Q: The target is a polymerase nucleotidyl transferase domain-containing protein from Cyanobacteriota.

Target sequence: MKQAITAKVVKITTNKAEKILLNSGFNKKQAQVILSKVTNFCQHWKILEMSLFGSVLREDFRVDSDIDVLYRFAPNHGWDLFDIVQMKEELEEIFGRKVDLVNQEGLKNPYRRYEILKTHQLIYRHEQS

Starting minibinder: SIARMIELLRGGIELLAHEIDIDREQLAQHPGDDGAEQRRTIREEIAELQARIDAIEAALAAQ

Co-folded model of the target and the binder:
């Protein structure tokens, strides 16, 4: 029962994320490959949630725009600054574009935090909590 | 590898510099919260990473 609910939530999130990527200039095959790689990426990097925000969610997104990504690590993940550099490089390879990473736990500016958390769109959530 | 180490150090500098740029933009819109100590700390970290790059490059040039 719980596993079936989690699978449904993941499926709904994946369909919504696919549509966002299609609206941002990726074709359906590219979007599906990206989301599959994002799933493996998040599992490897101990990411519990990943979302898109910013211009990628809007019609004014350009081919030279950075993709704004919000993420939240599992507790006690152990990653340092240089791990984040490597993580960013891998995610940029997955999207084929520059990526702007924002750690949800590091959002201390209340105006930026409110704006991002109000408008972000979930593309990955870890199945177990 | 030494080349990879320099790449990681430069990537770290890039991430820290980006954080300063974002913080300054938010402060310009919403004055009243002082992020100056945070920015100073980040600039010190950047200088430290750059010093590490400089030391590596100097050692390689001495060979």
């Amino acid at each position: 029962m719980k596993q079936a609910i989690t699978a449904k939530v993941v499926k709904i999130t994946t369909n919504k994320a696919e549509k966002i990527l299609l609206n941002s200039g990726f074709n359906k095959k590219q979007a599906q490959v990206i989301l599959s790689k994002v799933t493996n990426f998040c599992q490897h990097w101990k990411i519990l949630e990943m979302s898109l925000f910013g211009s990628v969610l809007r019609e004014d997104f350009r081919v030279d725009s950075d993709i704004d990504v919000l993420y939240r690590f599992a507790p006690n993940h152990g990653w340092d600054l240089f791990d984040i550099v490597q993580m960013k490089e891998e995610l940029e390879e997955i999207f084929g574009r520059k990526v702007d990473l924002v750690n949800q736990e590091g959002l201390k500016n209340p105006y930026r935090r409110y704006e991002i958390l109000k408008t972000h769109q979930l593309i990955y959530r870890h199945e177990q909590s | 590898s030494i080349a990879r180490m320099i790449e990681l150090l430069r990537g770290g500098i890039e991430l820290l510099a980006h954080e300063i740029d974002i913080d300054r933009e938010q402060l310009a819109q919403h004055p009243g919260d002082d992020g100056a100590e945070q920015r100073r700390t980040i600039r010190e970290e950047i200088a430290e990473l750059q010093a590490r790059i400089d030391a590596i490059e100097a050692a390689l040039a001495a060979q």

A: Every structure here is a prediction, and every binding outcome is computed from those structures rather than measured.

Q: Is the design with binder mutations Leu8→Val, Gly11→Gln and His30→Val a better binder, a worse one, or equivalent?

A: A worse binder, by prediction. In the starting design, Leu8 on helix 1 rests against the target's Val85, Gly11 grazes that same residue, and His30 in the loop meets the target's Tyr111. The variant cannot be placed reliably. A shorter side chain at 8 or crowding at 11 could be responsible. The start remains the baseline.

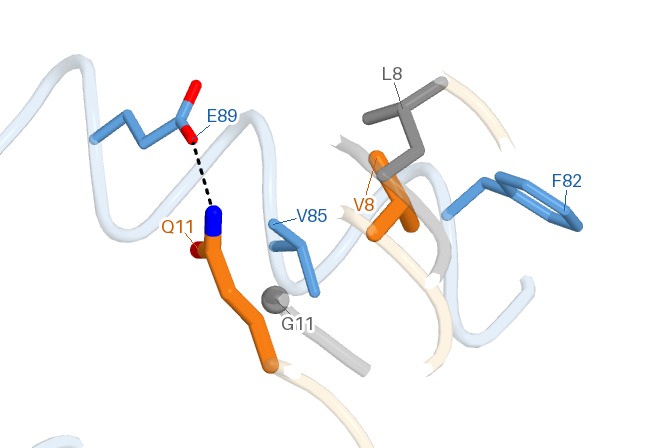
Leu8→Val and Gly11→Gln near target Phe82, Val85 and Glu89, with old side chains gray, new ones orange and target residues blue. Throughout, dashed lines are the polar contacts of just the one model drawn; some don't hold up in repeat predictions, and the text doesn't count them.

Q: Does the Ile22→Trp, Gln26→His, Arg52→Val variant still hold onto the target as well?

A: No, it is predicted to hold on far less well, so the baseline stays. Ile22 lies against the target's Arg112, Gln26 against its Asn109 and Arg112, and Arg52 on helix 2 just reaches its Phe82. Bulky rings may fit poorly beside Arg112, but with no dependable pose for the variant, that is a guess.

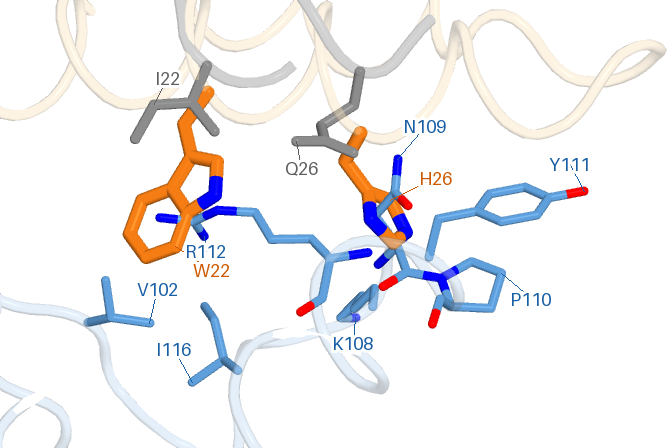
Ile22→Trp and Gln26→His, laid onto the earlier pose, near target Asn109, Tyr111 and Arg112.

Q: How would Leu15→Ile, Ile22→Arg and His30→Gly change the interaction?

A: They likely wouldn't change its predicted strength, and none is kept. Ile15 retains the target's Leu81, Ile84 and Val85 but loses Lys88. Arg22 gains a salt bridge to the target's Asp100 and a hydrogen bond to its Leu101 backbone, yet sits against the likewise positive Arg112. Gly30 gives up target Tyr111. Gains and losses may cancel.

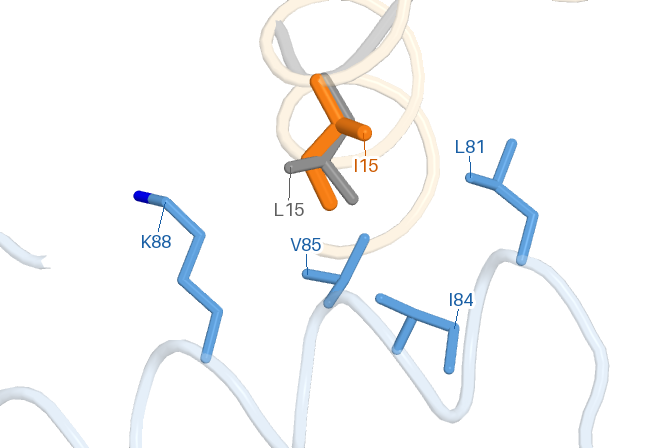
Leu15→Ile beside target Leu81, Ile84, Val85 and Lys88.

Q: How do Gly35→His and Glu45→Asp rate: better, worse or equivalent?

A: Far better in predicted binding, and this becomes the baseline. Neither old residue has a lasting target contact. Now His35 in the loop hydrogen-bonds to the target's Tyr111, and Asp45 on helix 2 lies against its Lys108. The binder also shifts, bringing Leu8 onto target Phe82 and Glu19 into a salt bridge with target Arg112, though near the negative Asp100. Either mutation, or both, could drive the gain.

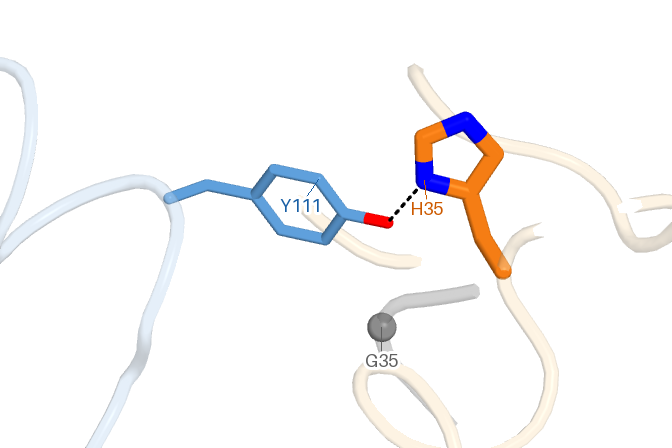
Gly35→His beside target Tyr111, with the old binder laid onto the new pose.

Q: With Glu19→Asp, Gln26→Val and Ile56→Met, does the binder hold on as well?

A: No, its modelled hold is far weaker, and the mutations are dropped. The shorter Asp19 loses the salt bridge to target Arg112, and Met56 leaves target Phe82. In a shifted pose, Val26 and Asp33 engage the target's Asn109, but Asp23 loses its hydrogen bond there, His35 loses its bond to Tyr111, and Leu8 comes off Phe82.

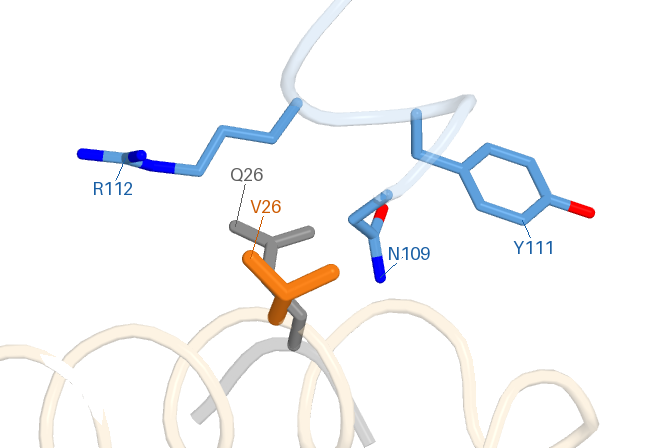
Gln26→Val near target Asn109, Tyr111 and Arg112.

Q: What would Leu16→Val, Ile22→Gln and Asp23→Ala do to the interaction?

A: They are expected to weaken it greatly. In the baseline, which stays, these helix 1 residues meet the target's Leu81, Arg112 and Asn109 respectively. The variant has no trustworthy placement. Valine has less reach, glutamine is more polar, and alanine's side chain cannot make Asp23's hydrogen bond, so each may contribute.

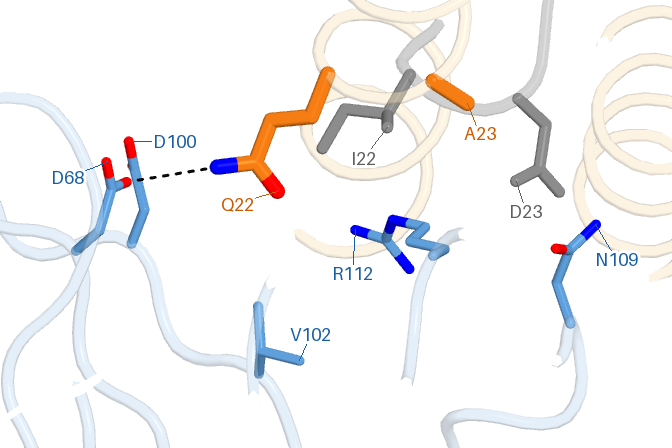
Ile22→Gln and Asp23→Ala near target Asp100, Asn109 and Arg112.

Q: Take Arg4→Tyr, Asp45→Trp and Arg52→Phe: better binder, worse binder, or equivalent?

A: A far worse binder, as computed, and it is set aside. Arg4 hydrogen-bonds to the target's Gln86 and pairs with its Glu89, Asp45 meets its Lys108, and Arg52 skims its Leu81. Aromatic rings remove charges that complement the target at 4 and 45, a plausible cost, although the variant's pose is too uncertain to confirm it.

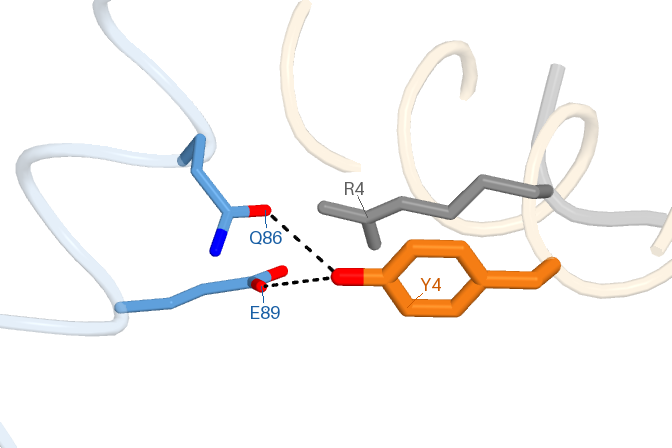
Arg4→Tyr beside target Gln86 and Glu89.

Q: Does the Ile2→Arg, Leu15→Ile, Thr41→Ile variant hold on as well as before?

A: Yes, and even better in the prediction, so it becomes the baseline. Arg2, like Ile2, makes no stable contact. Ile15 covers the same target residues as leucine: Leu81, Ile84, Val85 and Lys88. Ile41 on helix 2 settles on the target's Pro110, which threonine only brushes, and Glu19 is no longer close to target Asp100. Added nonpolar contact and less repulsion may help, but no mutation is isolated.

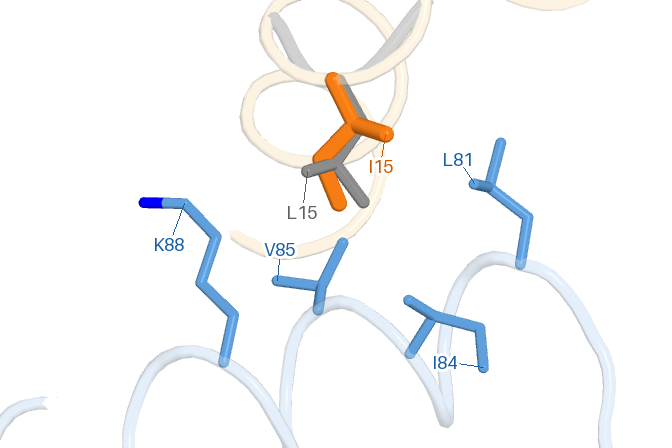
Leu15→Ile among target Leu81, Ile84, Val85 and Lys88.

Q: How would Leu16→Arg, Glu19→Leu and Asp45→Glu affect the interaction?

A: They would weaken it sharply, by prediction, and are discarded. No reliable pose emerges. Judging from the baseline, Arg16 puts a charge beside the target's hydrophobic Leu81, and Leu19 cannot form the salt bridge to its Arg112. Glu45 keeps its charge but lengthens the side chain facing target Lys108.

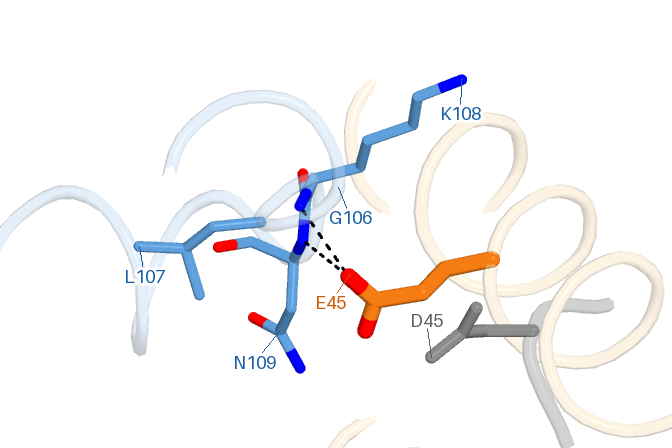
Asp45→Glu near target Gly106, Leu107, Lys108 and Asn109.

Q: Are Ile42→Leu and Asp45→Tyr better, worse or equivalent?

A: About equivalent in modelled binding, so the baseline stands. Leu42 on helix 2 keeps the target's Asn109 and Tyr111 but loses Pro110, while Tyr45 still lies against Lys108. His35 comes away from Tyr111, perhaps offset by new contacts from Asp23 and Gln26 to Asn109. Position 45 apparently need not be acidic.

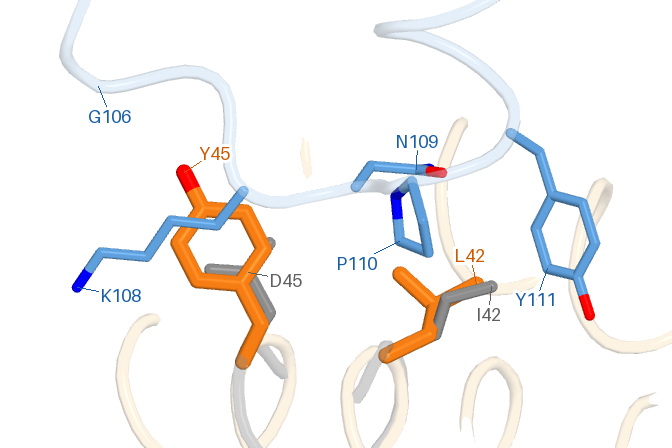
Ile42→Leu and Asp45→Tyr near target Lys108, Asn109, Pro110 and Tyr111.

Q: Does the binder keep its hold with Arg4→Tyr, Asp45→Gln and Glu48→Gln?

A: No, it is predicted to hold on less well, and nothing carries forward. Tyr4 preserves the hydrogen bond to the target's Gln86 but not the salt bridge to Glu89, which now has the binder's negative Glu7 nearby. Gln48 loses the salt bridge to target Lys108, and Gln45 only grazes that loop. Lost charge pairing is a likely explanation.

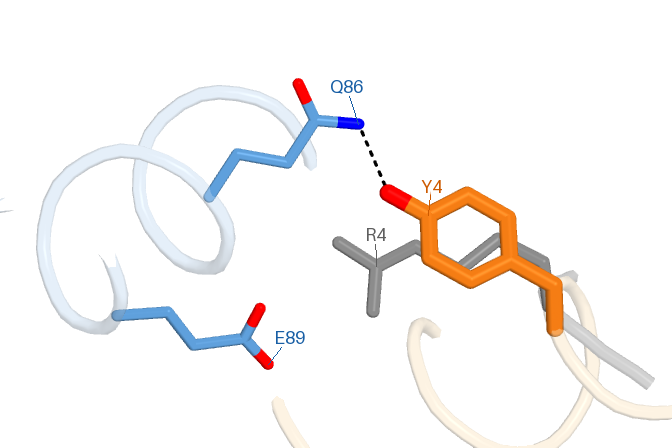
Arg4→Tyr with target Gln86 and Glu89.

Q: How would Glu19→Trp, Gln26→Met and Arg52→Val change things?

A: They would greatly weaken the computed interaction, leaving the baseline in place. Trp19 trades the salt bridge with target Arg112 for contact with Val102. Met26 sits more fully on the target's Asn109 and Tyr111, while Val52 loses a faint contact with its Leu81. Ile15 also leaves Leu81, and Ile56 leaves Phe82, so the new packing seems a poor exchange.

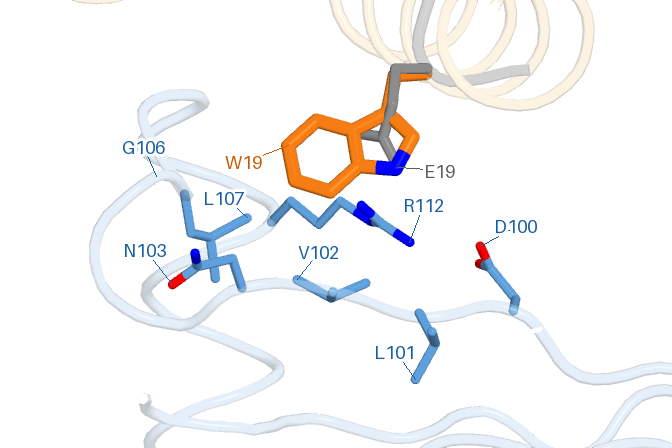
Glu19→Trp near target Asp100, Val102 and Arg112.

Q: And Glu19→Trp and Gln26→Met with Ile42→Thr: better, worse or equivalent?

A: Far worse in predicted binding, and also dropped. Trp19 loses the Arg112 salt bridge and merely skims the target's Asp100 and Leu101. Met26 rests on target Tyr111, but the smaller Thr42 hardly reaches Asn109, Pro110 and Tyr111, and Ile15 again leaves Leu81. The mutations shared with the previous design are suspects, though they cannot be separated.

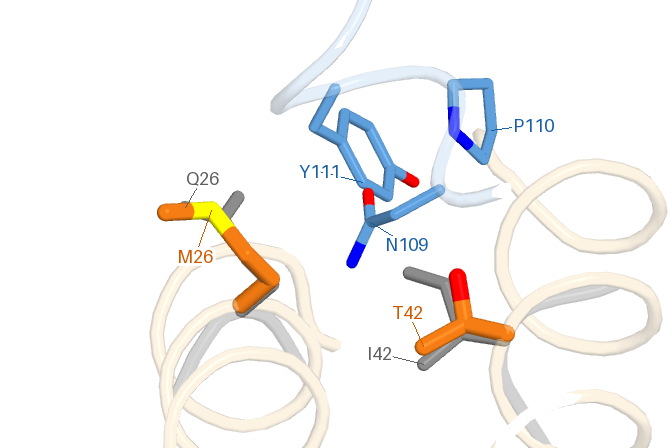
Ile42→Thr and Gln26→Met beside target Asn109, Pro110 and Tyr111.

Q: Does the Met5→Arg, Leu9→Lys, Gln26→Ser variant hold on as well?

A: Yes, it is expected to hold even better, and it becomes the baseline. Position 5 has no persistent contact either way. Lys9 lies on the target's Phe82 as leucine does, presumably through its carbon chain. Ser26 hydrogen-bonds to target Asn109, which Gln26 only brushes. That bond may explain the gain, but the other mutations could share the credit.

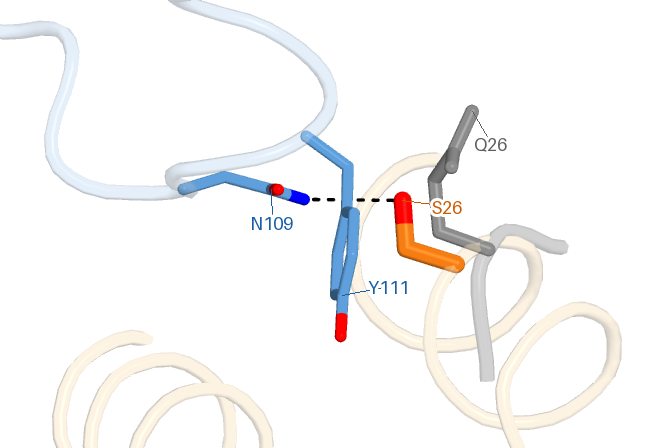
Gln26→Ser beside target Asn109 and Tyr111.

Q: What would Arg4→Ser and Ile56→Arg do to the interaction?

A: They would weaken it greatly in the model, so neither is kept. The short Ser4 loses the target's Gln86 and Glu89. Arg56 lies on target Leu81 instead of Phe82, and Ile15 loses its own contact with Leu81. Both polar anchoring and hydrophobic packing appear to suffer.

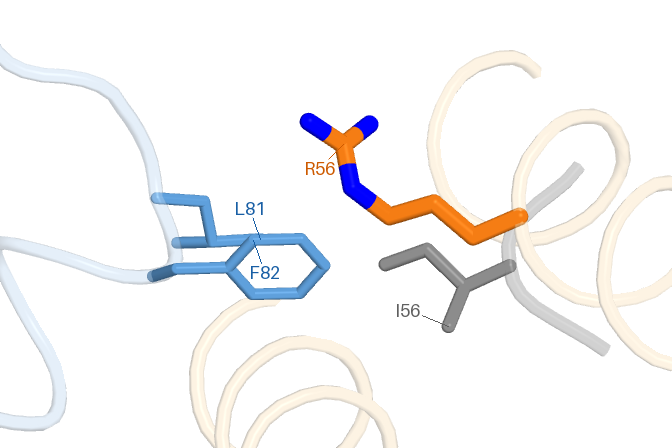
Ile56→Arg near target Leu81 and Phe82.

Q: Do Ser26→Asn, His35→Val and Arg52→Val make a better, worse or equivalent binder?

A: A far worse one, by prediction, and the baseline is unchanged. Ser26 and His35 hydrogen-bond to the target's Asn109 and Tyr111 respectively, and Arg52 lightly contacts its Leu81. Valine cannot replace histidine's bond, but without a convincing pose for the variant, the cause stays open.

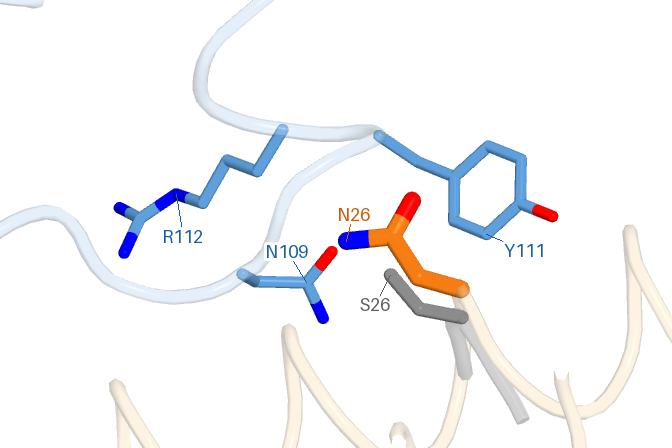
Ser26→Asn near target Asn109, Tyr111 and Arg112.

Q: With Ile15→Leu, Glu19→Arg and Ser26→Thr, does it hold on as well as before?

A: Yes, about as well, as modelled, though the baseline stays. Leu15 loses target Leu81. Arg19 gives up the Arg112 salt bridge but bonds to the target's Gly106 backbone, and removes a negative charge that in this baseline again lies near Asp100. Thr26 keeps the Asn109 bond and adds packing there and on Tyr111, while His35 loses its hydrogen bond. These trades seem to balance.

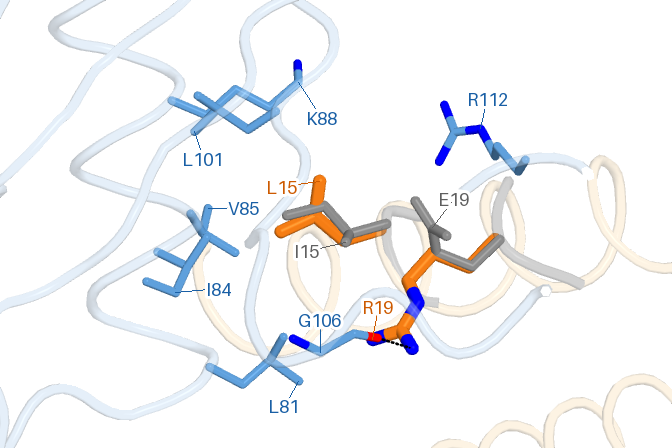
Ile15→Leu and Glu19→Arg near target Leu81, Val85, Gly106 and Arg112.

Q: How would Gly12→Arg, His18→Asp and Glu48→Asp change the interaction?

A: They are predicted to weaken it greatly and are not kept. Gly12 sits lightly against the target's Leu81 and Val85. Arg12 occupies Leu81, perhaps crowding its neighbours, as Ile15 loses both residues and Leu16 loses Leu81. Asp18 forfeits the hydrogen bond to target Asp100, and the shorter Asp48 the salt bridge to target Lys108. New contacts from Ile41 to Pro110 and Ile56 to Leu81 evidently do not compensate.

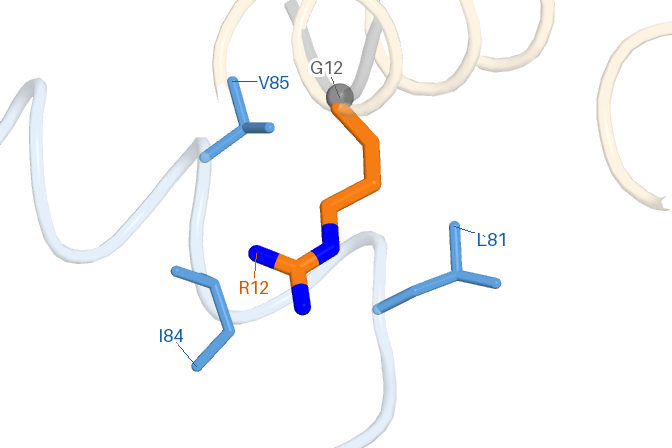
Gly12→Arg beside target Leu81, Ile84 and Val85.

Q: Which design comes out best overall?

A: The one carrying Ile2→Arg, Met5→Arg, Leu9→Lys, Leu15→Ile, Gln26→Ser, Gly35→His, Thr41→Ile and Glu45→Asp. It is predicted to bind far better than the start, with a confidently modelled interface.

Final sequence: SRARRIELKRGGIEILAHEIDIDRESLAQHPGDDHAEQRRIIREDIAELQARIDAIEAALAAQ

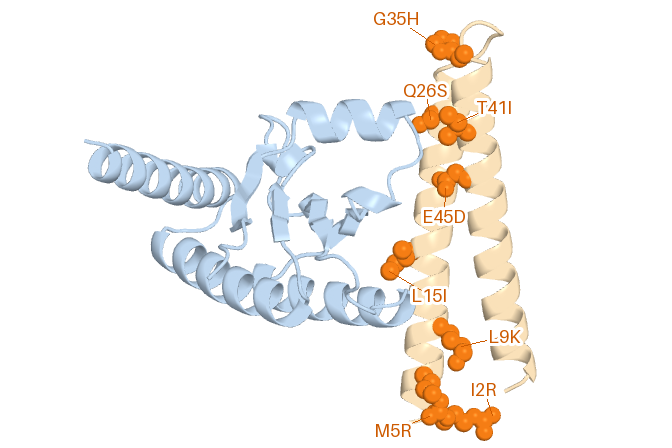
The whole final complex, with the target pale blue, the binder pale orange and side chains that differ from the start as orange spheres.

Q: What does this target want from a binder?

A: The predictions favor nonpolar cover for the target helix bearing Leu81, Phe82, Ile84 and Val85, supplied by binder Leu8, Leu16, Ile56 and isoleucine or leucine at 15, with Gly12 leaving room. Around that patch they favor matched polar partners: binder Arg4 for target Gln86 and Glu89, His18 for Asp100, Glu48 for Lys108, and Glu19 for Arg112, where Ile22 also rests. At the target's Asn109 to Tyr111, they favor binder Asp23, a small hydroxyl side chain at 26, His35, and isoleucine or leucine at 42.

Arginine at 19 and tyrosine at 45 appear tolerable in the combinations seen. The predictions argue against arginine at 12, 16 or 56, hydrophobic residues at 19, and shortening or neutralizing the salt-bridging side chains. Because the mutations come in groups, each of these preferences is an inference.